The target is the Asp23/Gls24 family envelope stress response protein from Candidatus Acetothermia bacterium, possibly a single domain of it.

Target sequence: MAEARVEVQLPFGRLVLRPEVLAAIVGKTVDQIEGVKLWHPKGFMGVLGGESGVELDFPEPGVISVNVKIAVMYGYPVHEVAQGVQQAVREALEGFAGVRAKEVNVYVQEVFLPELELEGGEDAAE

Starting nanobody, numbered sequentially along the chain: DVQLVESGGGLVQPGGSLRLSCAASESIAGIPTLAWYRQGPGEQRELVAVIIGSRVTIYADSVKGRFTISRDNAKNMVYLLMSNLRPEDTAVYYCNRGKKAPWGQGTQVTVSS

Predicted structure:
Amino acid sequence: MAEARVEVQLPFGRLVLRPEVLAAIVGKTVDQIEGVKLWHPKGFMGVLGGESGVELDFPEPGVISVNVKIAVMYGYPVHEVAQGVQQAVREALEGFAGVRAKEVNVYVQEVFLPELELEGGEDAAE
Amino acid sequence: DVQLVESGGGLVQPGGSLRLSCAASESIAGIPTLAWYRQGPGEQRELVAVIIGSRVTIYADSVKGRFTISRDNAKNMVYLLMSNLRPEDTAVYYCNRGKKAPWGQGTQVTVSS
């Protein structure tokens, strides 16, 4: 079985990206979006996976399809947030890795409550 | 950390318009979310508008249809175009990337007849 990976042409060769790198870009992008967290499976499966809320498919060379599971903070409009996730993920993959996302499918797995403080206001490197 | 500096506030009559600007100290092209918040006298800071990626926008119900958020990655600017202003829009307005990023000084908008 051929390993799934993405290859991008460069002037003097190629860039080869492992799925884990692409999934990390997606997960990190989602976690930077206000009112959104990357969803993680709970229990035993959650313990095993780092970026398990992200699944990638490779329909064509240099093209990926993304499935991302998210949690949305109560009070944020889910439909519009999901569109924002699609836009941010597409732009991050194109900008960071030079890969085109054919589609980004967003699965809202849960709604969470804001923490009493600090959900969007503190850049807390202390 | 990117530094964000707000400007463009002022005194305006009800029904008037203002455009707020937010200048970033470094590139915003890689920042997935940028937002405007406001804090009125004696009130909690509240979300006004969010831009996610380059063009997905979300607005608080109180400003929907009157305010427009945009970003210009080439100029490292975020804007809030405010139209049909009302006295209840009076507040200090802040630009922020969220996720506990530090707050700037803000820019005062005062809507008074």
């Amino acid at each position: 079985m051929a390993e799934a990976r993405v290859e991008v042409q460069l002037p003097f060769g190629r860039l080869v990206l492992r799925p884990e790198v692409l999934a990390a870009i997606v997960g990190k992008t989602v976690d930077q979006i206000e009112g959104v967290k990357l969803w993680h499976p709970k229990g035993f499966m959650g313990v095993l996976g780092g970026e398990s809320g992200v699944e990638l498919d490779f329909p064509e060379p240099g093209v990926i399809s993304v499935n991302v599971k998210i949690a949305v903070m109560y009070g944020y409009p889910v439909h519009e947030v999901a569109q924002g996730v699609q836009q941010a993920v597409r732009e991050a993959l194109e900008g960071f890795a030079g890969v085109r996302a054919k589609e980004v499918n967003v699965y809202v797995q849960e709604v969470f409550l804001p923490e009493l403080e600090l959900e969007g206001g503190e850049d807390a490197a202390e | 950390d990117v530094q964000l500096v707000e400007s463009g506030g002022g005194l305006v009559q009800p029904g008037g318009s203002l455009r707020l600007s937010c200048a970033a100290s470094e590139s915003i092209a890689g920042i997935p979310t940028l937002a405007w918040y406001r804090q009125g006298p004696g009130e909690q800071r509240e979300l006004v508008a969010v831009i996610i990626g380059s063009r997905v926008t979300i607005y608080a119900d109180s400003v929907k249809g009157r305010f427009t958020i945009s970003r210009d990655n080439a100029k490292n600017m975020v804007y809030l175009l405010m139209s049909n202003l009302r006295p209840e829009d009076t507040a200090v307005y802040y630009c922020n990337r969220g996720k506990k990023a530090p707050w700037g000084q803000g820019t005062q908008v005062t809507v008074s007849s």

All structures and binding effects described here are computed predictions, not measurements.

## Design 1

With lysine in place of the binder's Gly98 and leucine in place of Lys99, the complex is predicted to form less readily than with the starting nanobody. In the original CDR3, Gly98 only grazes the target's Glu34, while Lys99 rests against target Gln32 and hydrogen-bonds to the backbone of Val36. Leucine has no side-chain donor, which may matter, but the variant cannot be placed reliably and neither change is tested alone.

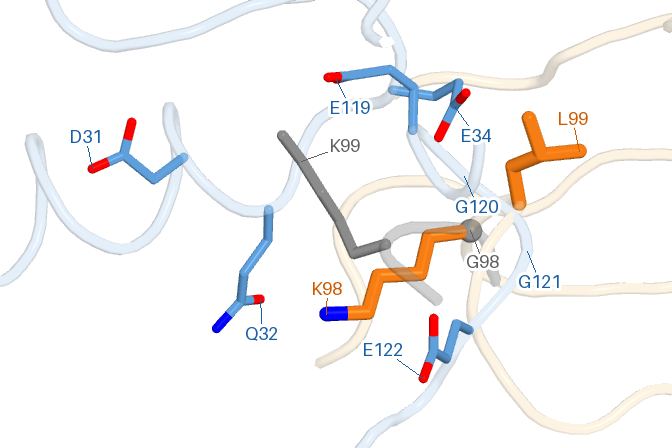
Lys98 and Leu99, laid onto the earlier complex near target Asp31, Gln32 and Glu34, with old side chains gray, new ones orange and target residues blue. Here and below, any dashes link polar atoms that lie close in one sampled model; only those that persist from model to model count as bonds in the text.

## Design 2

Putting valine in place of the binder's Gly30 and glycine in place of Ser54 appears detrimental to predicted binding. Gly30, in CDR1, has no lasting contact, whereas Ser54, in CDR2, hydrogen-bonds to the target's helical Gln87 and Glu91. Glycine removes the hydroxyl and may loosen the loop, though no dependable complex emerges to show which change is responsible.

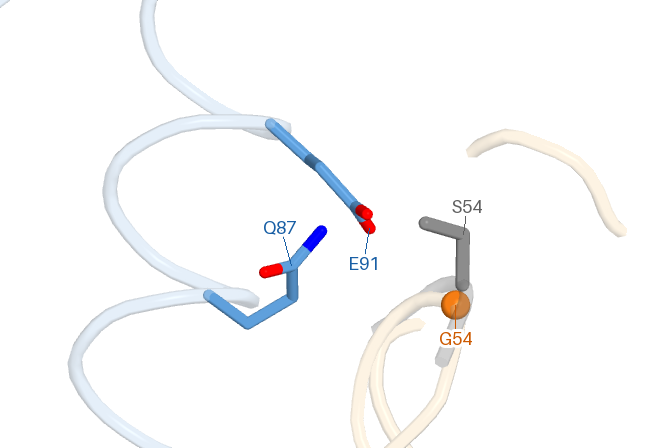
Glycine in place of Ser54, with target Gln87 and Glu91.

## Design 3

The bottom line on alanine in place of the binder's Val56 and aspartate in place of Lys100 is much poorer predicted binding. Val56 lies against the target's Gln83, Gly84 and Gln87, and Lys100 against its Glu122 and Asp123. The new arrangement is uncertain, but alanine would cover less of the helix, and aspartate would bring negative charge to an acidic tail.

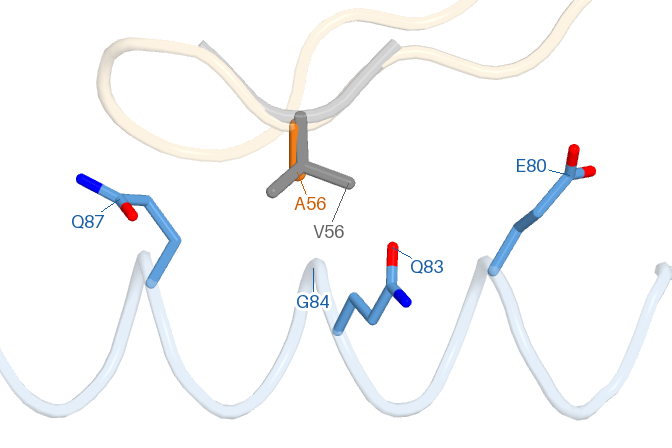
Alanine in place of Val56, laid onto the earlier complex beside target Glu80, Gln83, Gly84 and Gln87.

## Design 4

Given leucine in place of the binder's Gly30, asparagine in place of Arg55 and serine in place of Gly98, the variant is expected to surpass the starting nanobody in binding. Leu30 gains contact with the target's Gly95 and Phe96, a natural site for a nonpolar side chain. Asn55 only brushes target Gln87, to which arginine was hydrogen-bonded, and Ser98 finds no consistent partner. The binder's Lys99 shifts from target Gln32 and Val36 to Glu34. Credit cannot be divided among the changes, and all three carry forward in the best design so far.

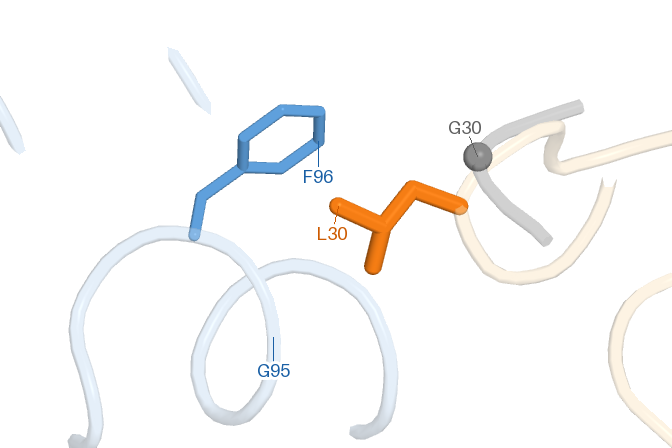
Leucine in place of Gly30, with target Gly95 and Phe96.

## Design 5

According to the prediction, threonine in place of the binder's Asn55 and valine in place of Pro102 make it better at holding the target. Thr55 turns a marginal contact with target Gln87 into hydrogen bonding through both side chain and backbone. Position 102 stays off the interface, though it could influence the shape of CDR3. In that loop, Ser98 now meets target Glu34, and Lys99 leaves Glu34 to bond with the backbone of target Asp31 and Ile33. Both changes are kept.

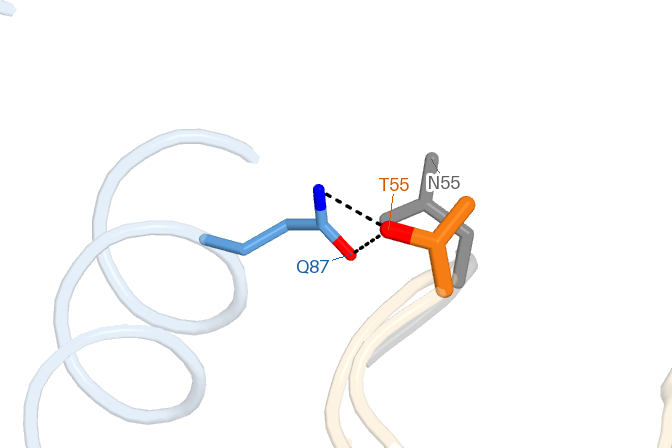
Threonine in place of Asn55, with target Gln87.

## Design 6

With lysine in place of the binder's Ile58, the complex is predicted to form far less readily. Ile58, in CDR2, covers the target's Pro77, Glu80 and Val81, where a loop meets a helix. No convincing placement is found for the variant. Although the glutamate might seem to invite lysine, the proline and valine probably need a nonpolar partner.

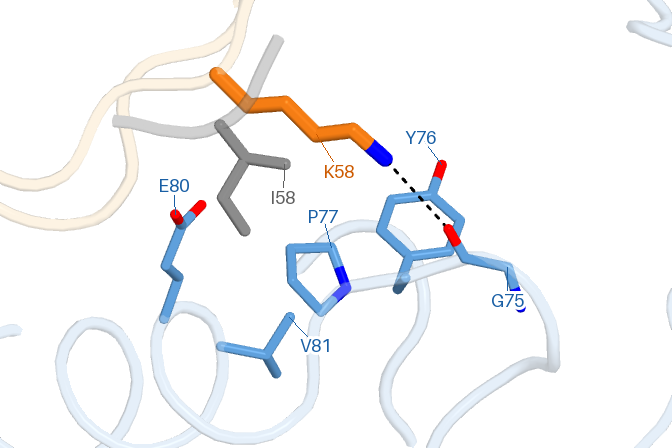
Lysine in place of Ile58, with target Tyr76, Pro77, Glu80 and Val81.

## Design 7

Having valine in place of the binder's Ile58 and alanine in place of Ser98 appears strongly detrimental to predicted binding. The complex is too uncertain to read new contacts from. Valine is a carbon short of isoleucine and may underfill the target's Pro77 and Val81 patch, while alanine removes a hydroxyl beside target Glu34.

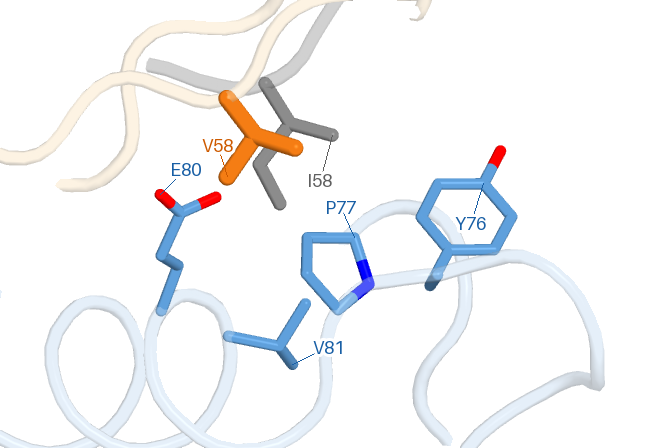
Valine in place of Ile58, with target Tyr76, Pro77, Glu80 and Val81.

## Design 8

For valine in place of the binder's Ile58 with threonine in place of Ser98, the bottom line is much poorer predicted binding. Again the variant has no well-defined position on the target. Keeping a hydroxyl at 98 offers no rescue, so suspicion falls on the shared Val58, although position 98 might also reject both substitutes.

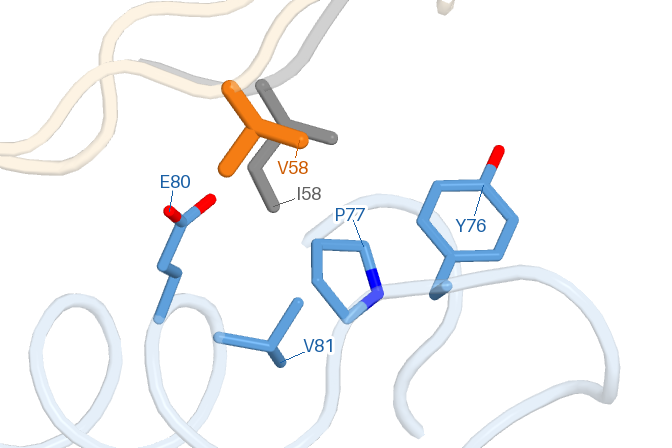
Valine in place of Ile58 in this variant, beside target Pro77, Glu80 and Val81.

## Design 9

Given glutamine in place of the binder's Ser54 and valine in place of Ala101, the variant is expected to fall far short of the best design so far in binding. Gln54 leans on target Glu91 and keeps its backbone hydrogen bond there, but loses serine's side-chain bond to Glu91 and its backbone bond to target Gln87. Position 101 has no regular target contact before or after. The lost bonds may contribute, but an indirect effect of Val101 remains possible.

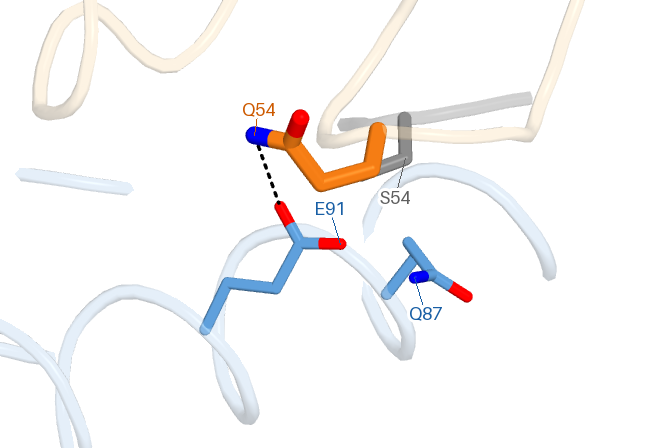
Glutamine in place of Ser54, with target Gln87 and Glu91.

## Design 10

Glutamine in place of the binder's Pro32 is predicted to make it much worse at holding the target. The proline, in CDR1, sits against the target's helical Thr29 and Gln32. Glutamine keeps Thr29 but trades target Gln32 for Ala92, and a new salt bridge between binder Lys64 and target Glu80 does not compensate. Proline's rigid ring plausibly holds CDR1 in a fitting shape.

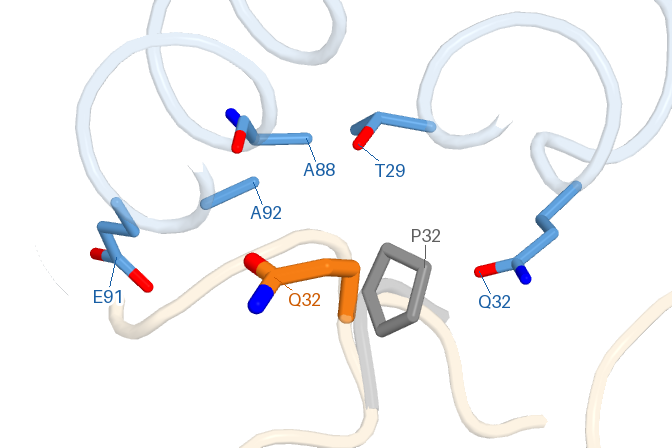
Glutamine in place of Pro32, with target Thr29, Gln32 and Ala92.

## Design 11

With lysine in place of the binder's Val50, histidine in place of Arg97 and isoleucine in place of Lys99, the modelled complex forms far less readily. Beforehand, Val50 and Arg97 only skim target Glu34 and Gln32, respectively, while Lys99 hydrogen-bonds to the backbone of target Asp31, Ile33 and Val36. Isoleucine cannot supply those bonds. That is a likely cost, but with three changes and no trustworthy structure, the cause stays open.

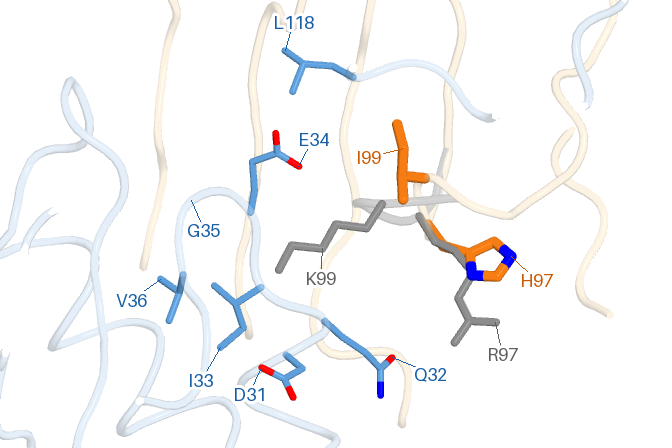
Ile99 and His97, laid onto the earlier complex near target Asp31, Gln32, Ile33 and Val36.

## Design 12

Valine in place of the binder's Gly53 appears highly detrimental to predicted binding. This CDR2 glycine makes only glancing contact with the target's Gln87, Ala88 and Glu91, and the variant cannot be positioned with confidence. A branched side chain may crowd the helix or disfavor a turn that glycine allows. Sparse contact need not mean spare room.

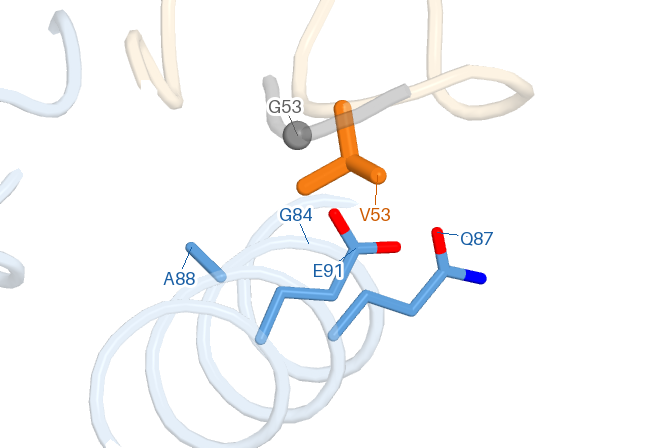
Valine in place of Gly53, with target Gly84, Gln87, Ala88 and Glu91.

## Design 13

The bottom line on alanine in place of the binder's Val56, now on its own, is poorer predicted binding. Valine fits against the target's Gln83 and Gly84, whereas alanine hardly reaches them, and binder Ile58 also loses target Val81. A glycine leaves a shallow spot on a helix, and valine seems to have the bulk to fill it.

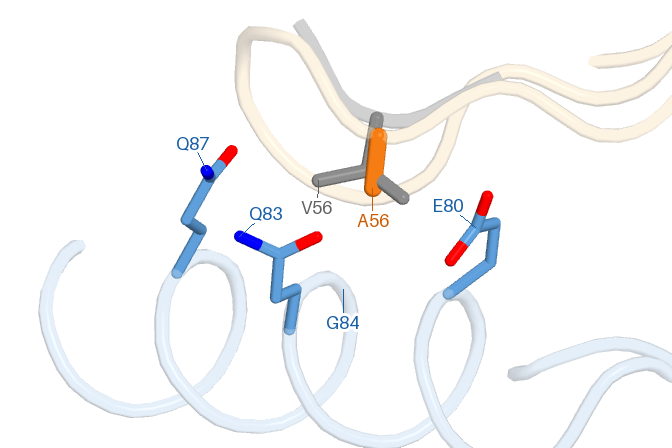
Alanine in place of Val56, with target Glu80, Gln83, Gly84 and Gln87.

## Design 14

Given serine in place of the binder's Thr33, the variant is expected to far surpass the best design so far in binding. This CDR1 residue keeps its contact with target Ile33 and adds a hydrogen bond to the backbone of target Glu34. The binder's Tyr37 and Val50 also close in on Glu34. Removing one methyl group apparently lets the target's loop settle more snugly while preserving the hydroxyl. Ser33 carries forward.

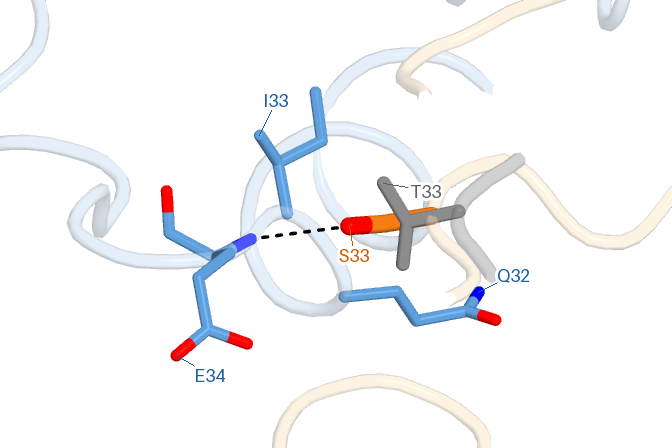
Serine in place of Thr33, with target Gln32, Ile33 and Glu34.

## Design 15

According to the prediction, tyrosine in place of the binder's Leu30 makes it no better or worse at holding the target. Tyrosine retains contact with target Phe96 but gives up Gly95. An aromatic ring seems to serve about as well as leucine here, and Leu30 stays.

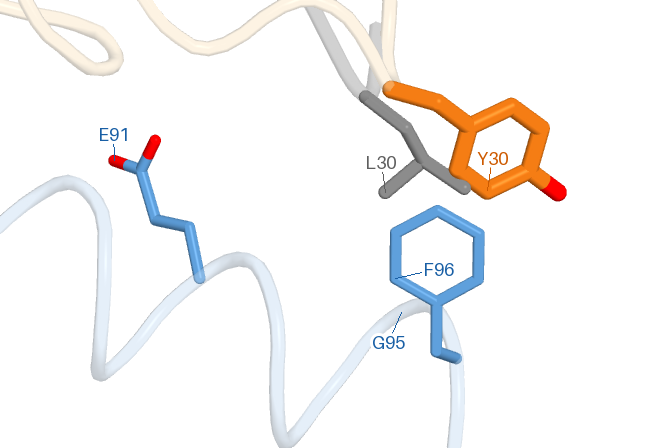
Tyrosine in place of Leu30, with target Glu91, Gly95 and Phe96.

## Design 16

With arginine in place of the binder's Ser54, glutamine in place of Thr55 and asparagine in place of Lys99, the complex is predicted to form much less readily. Arg54 gains a salt bridge to target Glu91 but loses the backbone bond to target Gln87, and Gln55 gives up its own bonds to Gln87. Asn99 still touches target Gln32 but makes none of lysine's bonds to the target backbone, probably because it is too short. Binder Tyr37 also loses target Glu34. The salt bridge does not seem to repay these combined losses.

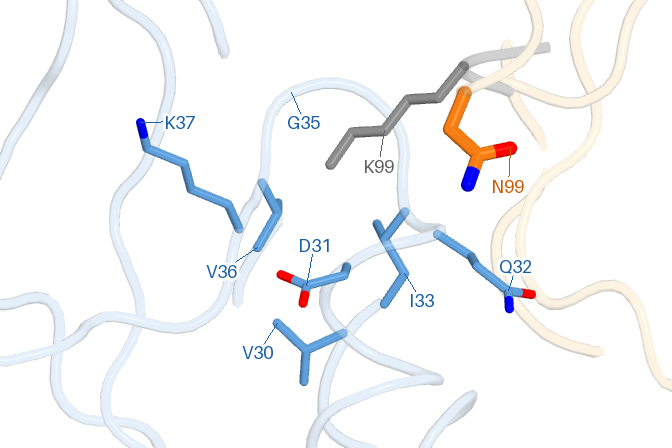
Asparagine in place of Lys99, with target Asp31, Gln32, Ile33 and Val36.

## Design 17

Combining threonine in place of the binder's Ser33, leucine in place of Ile58 and aspartate in place of Ser98 appears very detrimental to predicted binding. Thr33, which undoes design 14, bonds to the backbone of target Gln32 instead of Glu34. Leu58 keeps target Glu80 but exchanges Pro77 and Val81 for Tyr76. Asp98 moves from target Glu34 to Gln32, losing serine's hydrogen bond, perhaps through repulsion between like charges. Binder Tyr37, Val56 and Arg97 lose contacts too, so no one change can take the blame.

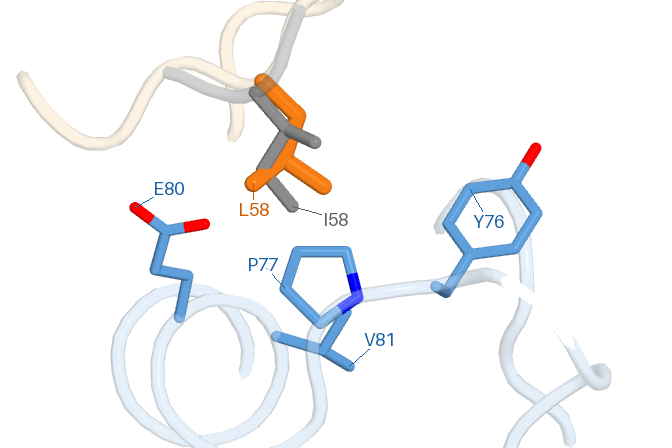
Leucine in place of Ile58, with target Tyr76, Pro77, Glu80 and Val81.

## Design 18

For glycine in place of the binder's Leu30 and lysine in place of Ser54, the bottom line is essentially unaffected predicted binding. Gly30 retains only a faint contact with target Phe96. Lys54 lies along target Glu91 and keeps the backbone bond to it, but loses serine's other bonds. Since Gln54 shows the same pattern in design 9, these contacts alone do not explain the outcomes. Neither change is kept.

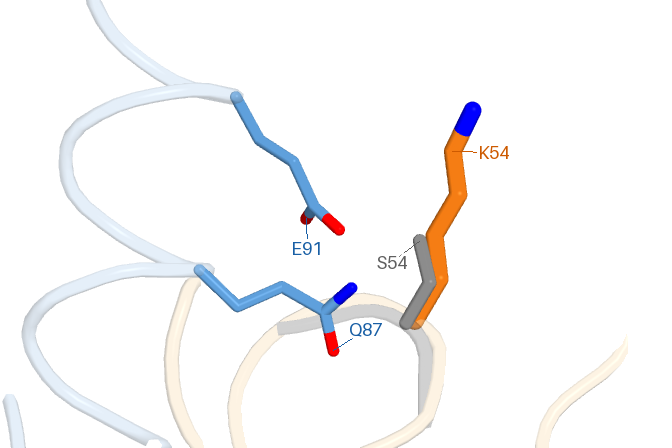
Lysine in place of Ser54, with target Gln87 and Glu91.

## Design 19

Given glycine in place of the binder's Leu30 and threonine in place of Val56, the variant is expected to roughly equal the best design so far in binding. Gly30 again gives up most of leucine's contact. Thr56, similar in shape to valine, still covers target Gly84 and hydrogen-bonds to Gln87, though it loses Gln83 and binder Ser54 loses its backbone bond to Gln87. Gains and losses may cancel, and neither change is kept.

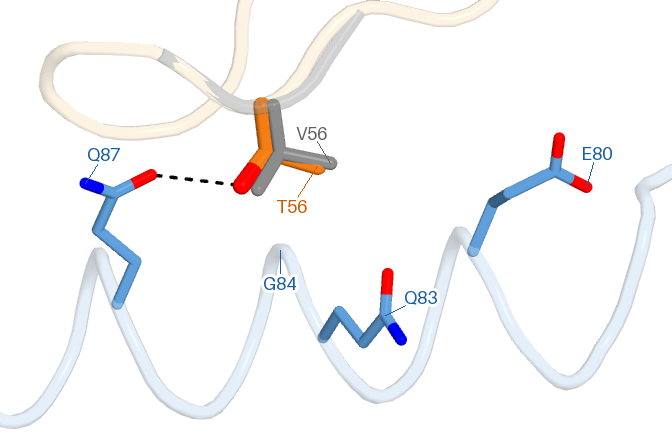
Threonine in place of Val56, with target Gln83, Gly84 and Gln87.

## What this target wants

The best design overall is design 14, with a confidently modelled interface and far better predicted binding than the start. It carries Leu30, Ser33, Thr55, Ser98 and Val102.

Final sequence: DVQLVESGGGLVQPGGSLRLSCAASESIALIPSLAWYRQGPGEQRELVAVIIGSTVTIYADSVKGRFTISRDNAKNMVYLLMSNLRPEDTAVYYCNRSKKAVWGQGTQVTVSS

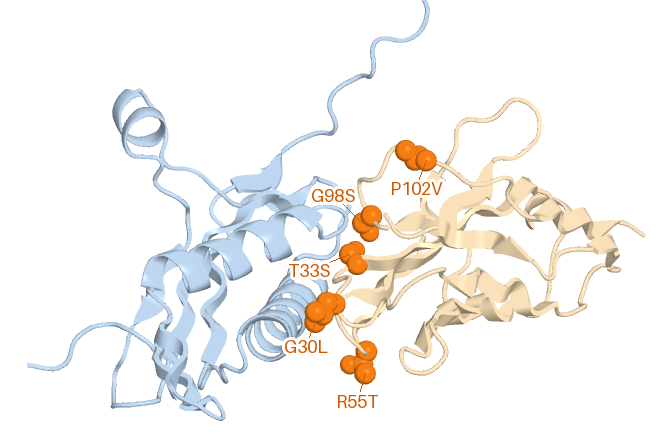
The whole final complex, with the target pale blue, the binder pale orange and side chains that differ from the start as orange spheres.

Around the target's Glu34 loop, the predictions favor small hydroxyl groups, most clearly serine over threonine at binder position 33. The binder's Ser98, Tyr37, Leu47 and Val50 also surround this glutamate, while Pro32 and Arg97 meet the preceding helix. Position 99 seems to need lysine's long reach and hydrogen-bond donor for the target backbone, although its replacements always come with other changes.

Along the target's Pro77 to Glu91 stretch, the predictions favor close fit by CDR2: isoleucine at 58, a valine-sized side chain at 56, nonpolar Ile52 against target Ile33 and Gly84, and glycine at 53. Thr55 and Ser54 supply hydrogen bonds to target Gln87 and Glu91. Binder position 30 looks permissive, and 54 can accept lysine in at least one combination.

The predictions argue against lysine at binder position 58, valine at 53, alanine at 56 and glutamine at 32. Less directly, they also disfavor valine or leucine at 58, acidic side chains facing the target's acidic residues, and trading a snug fit or backbone hydrogen bonds for a new salt bridge.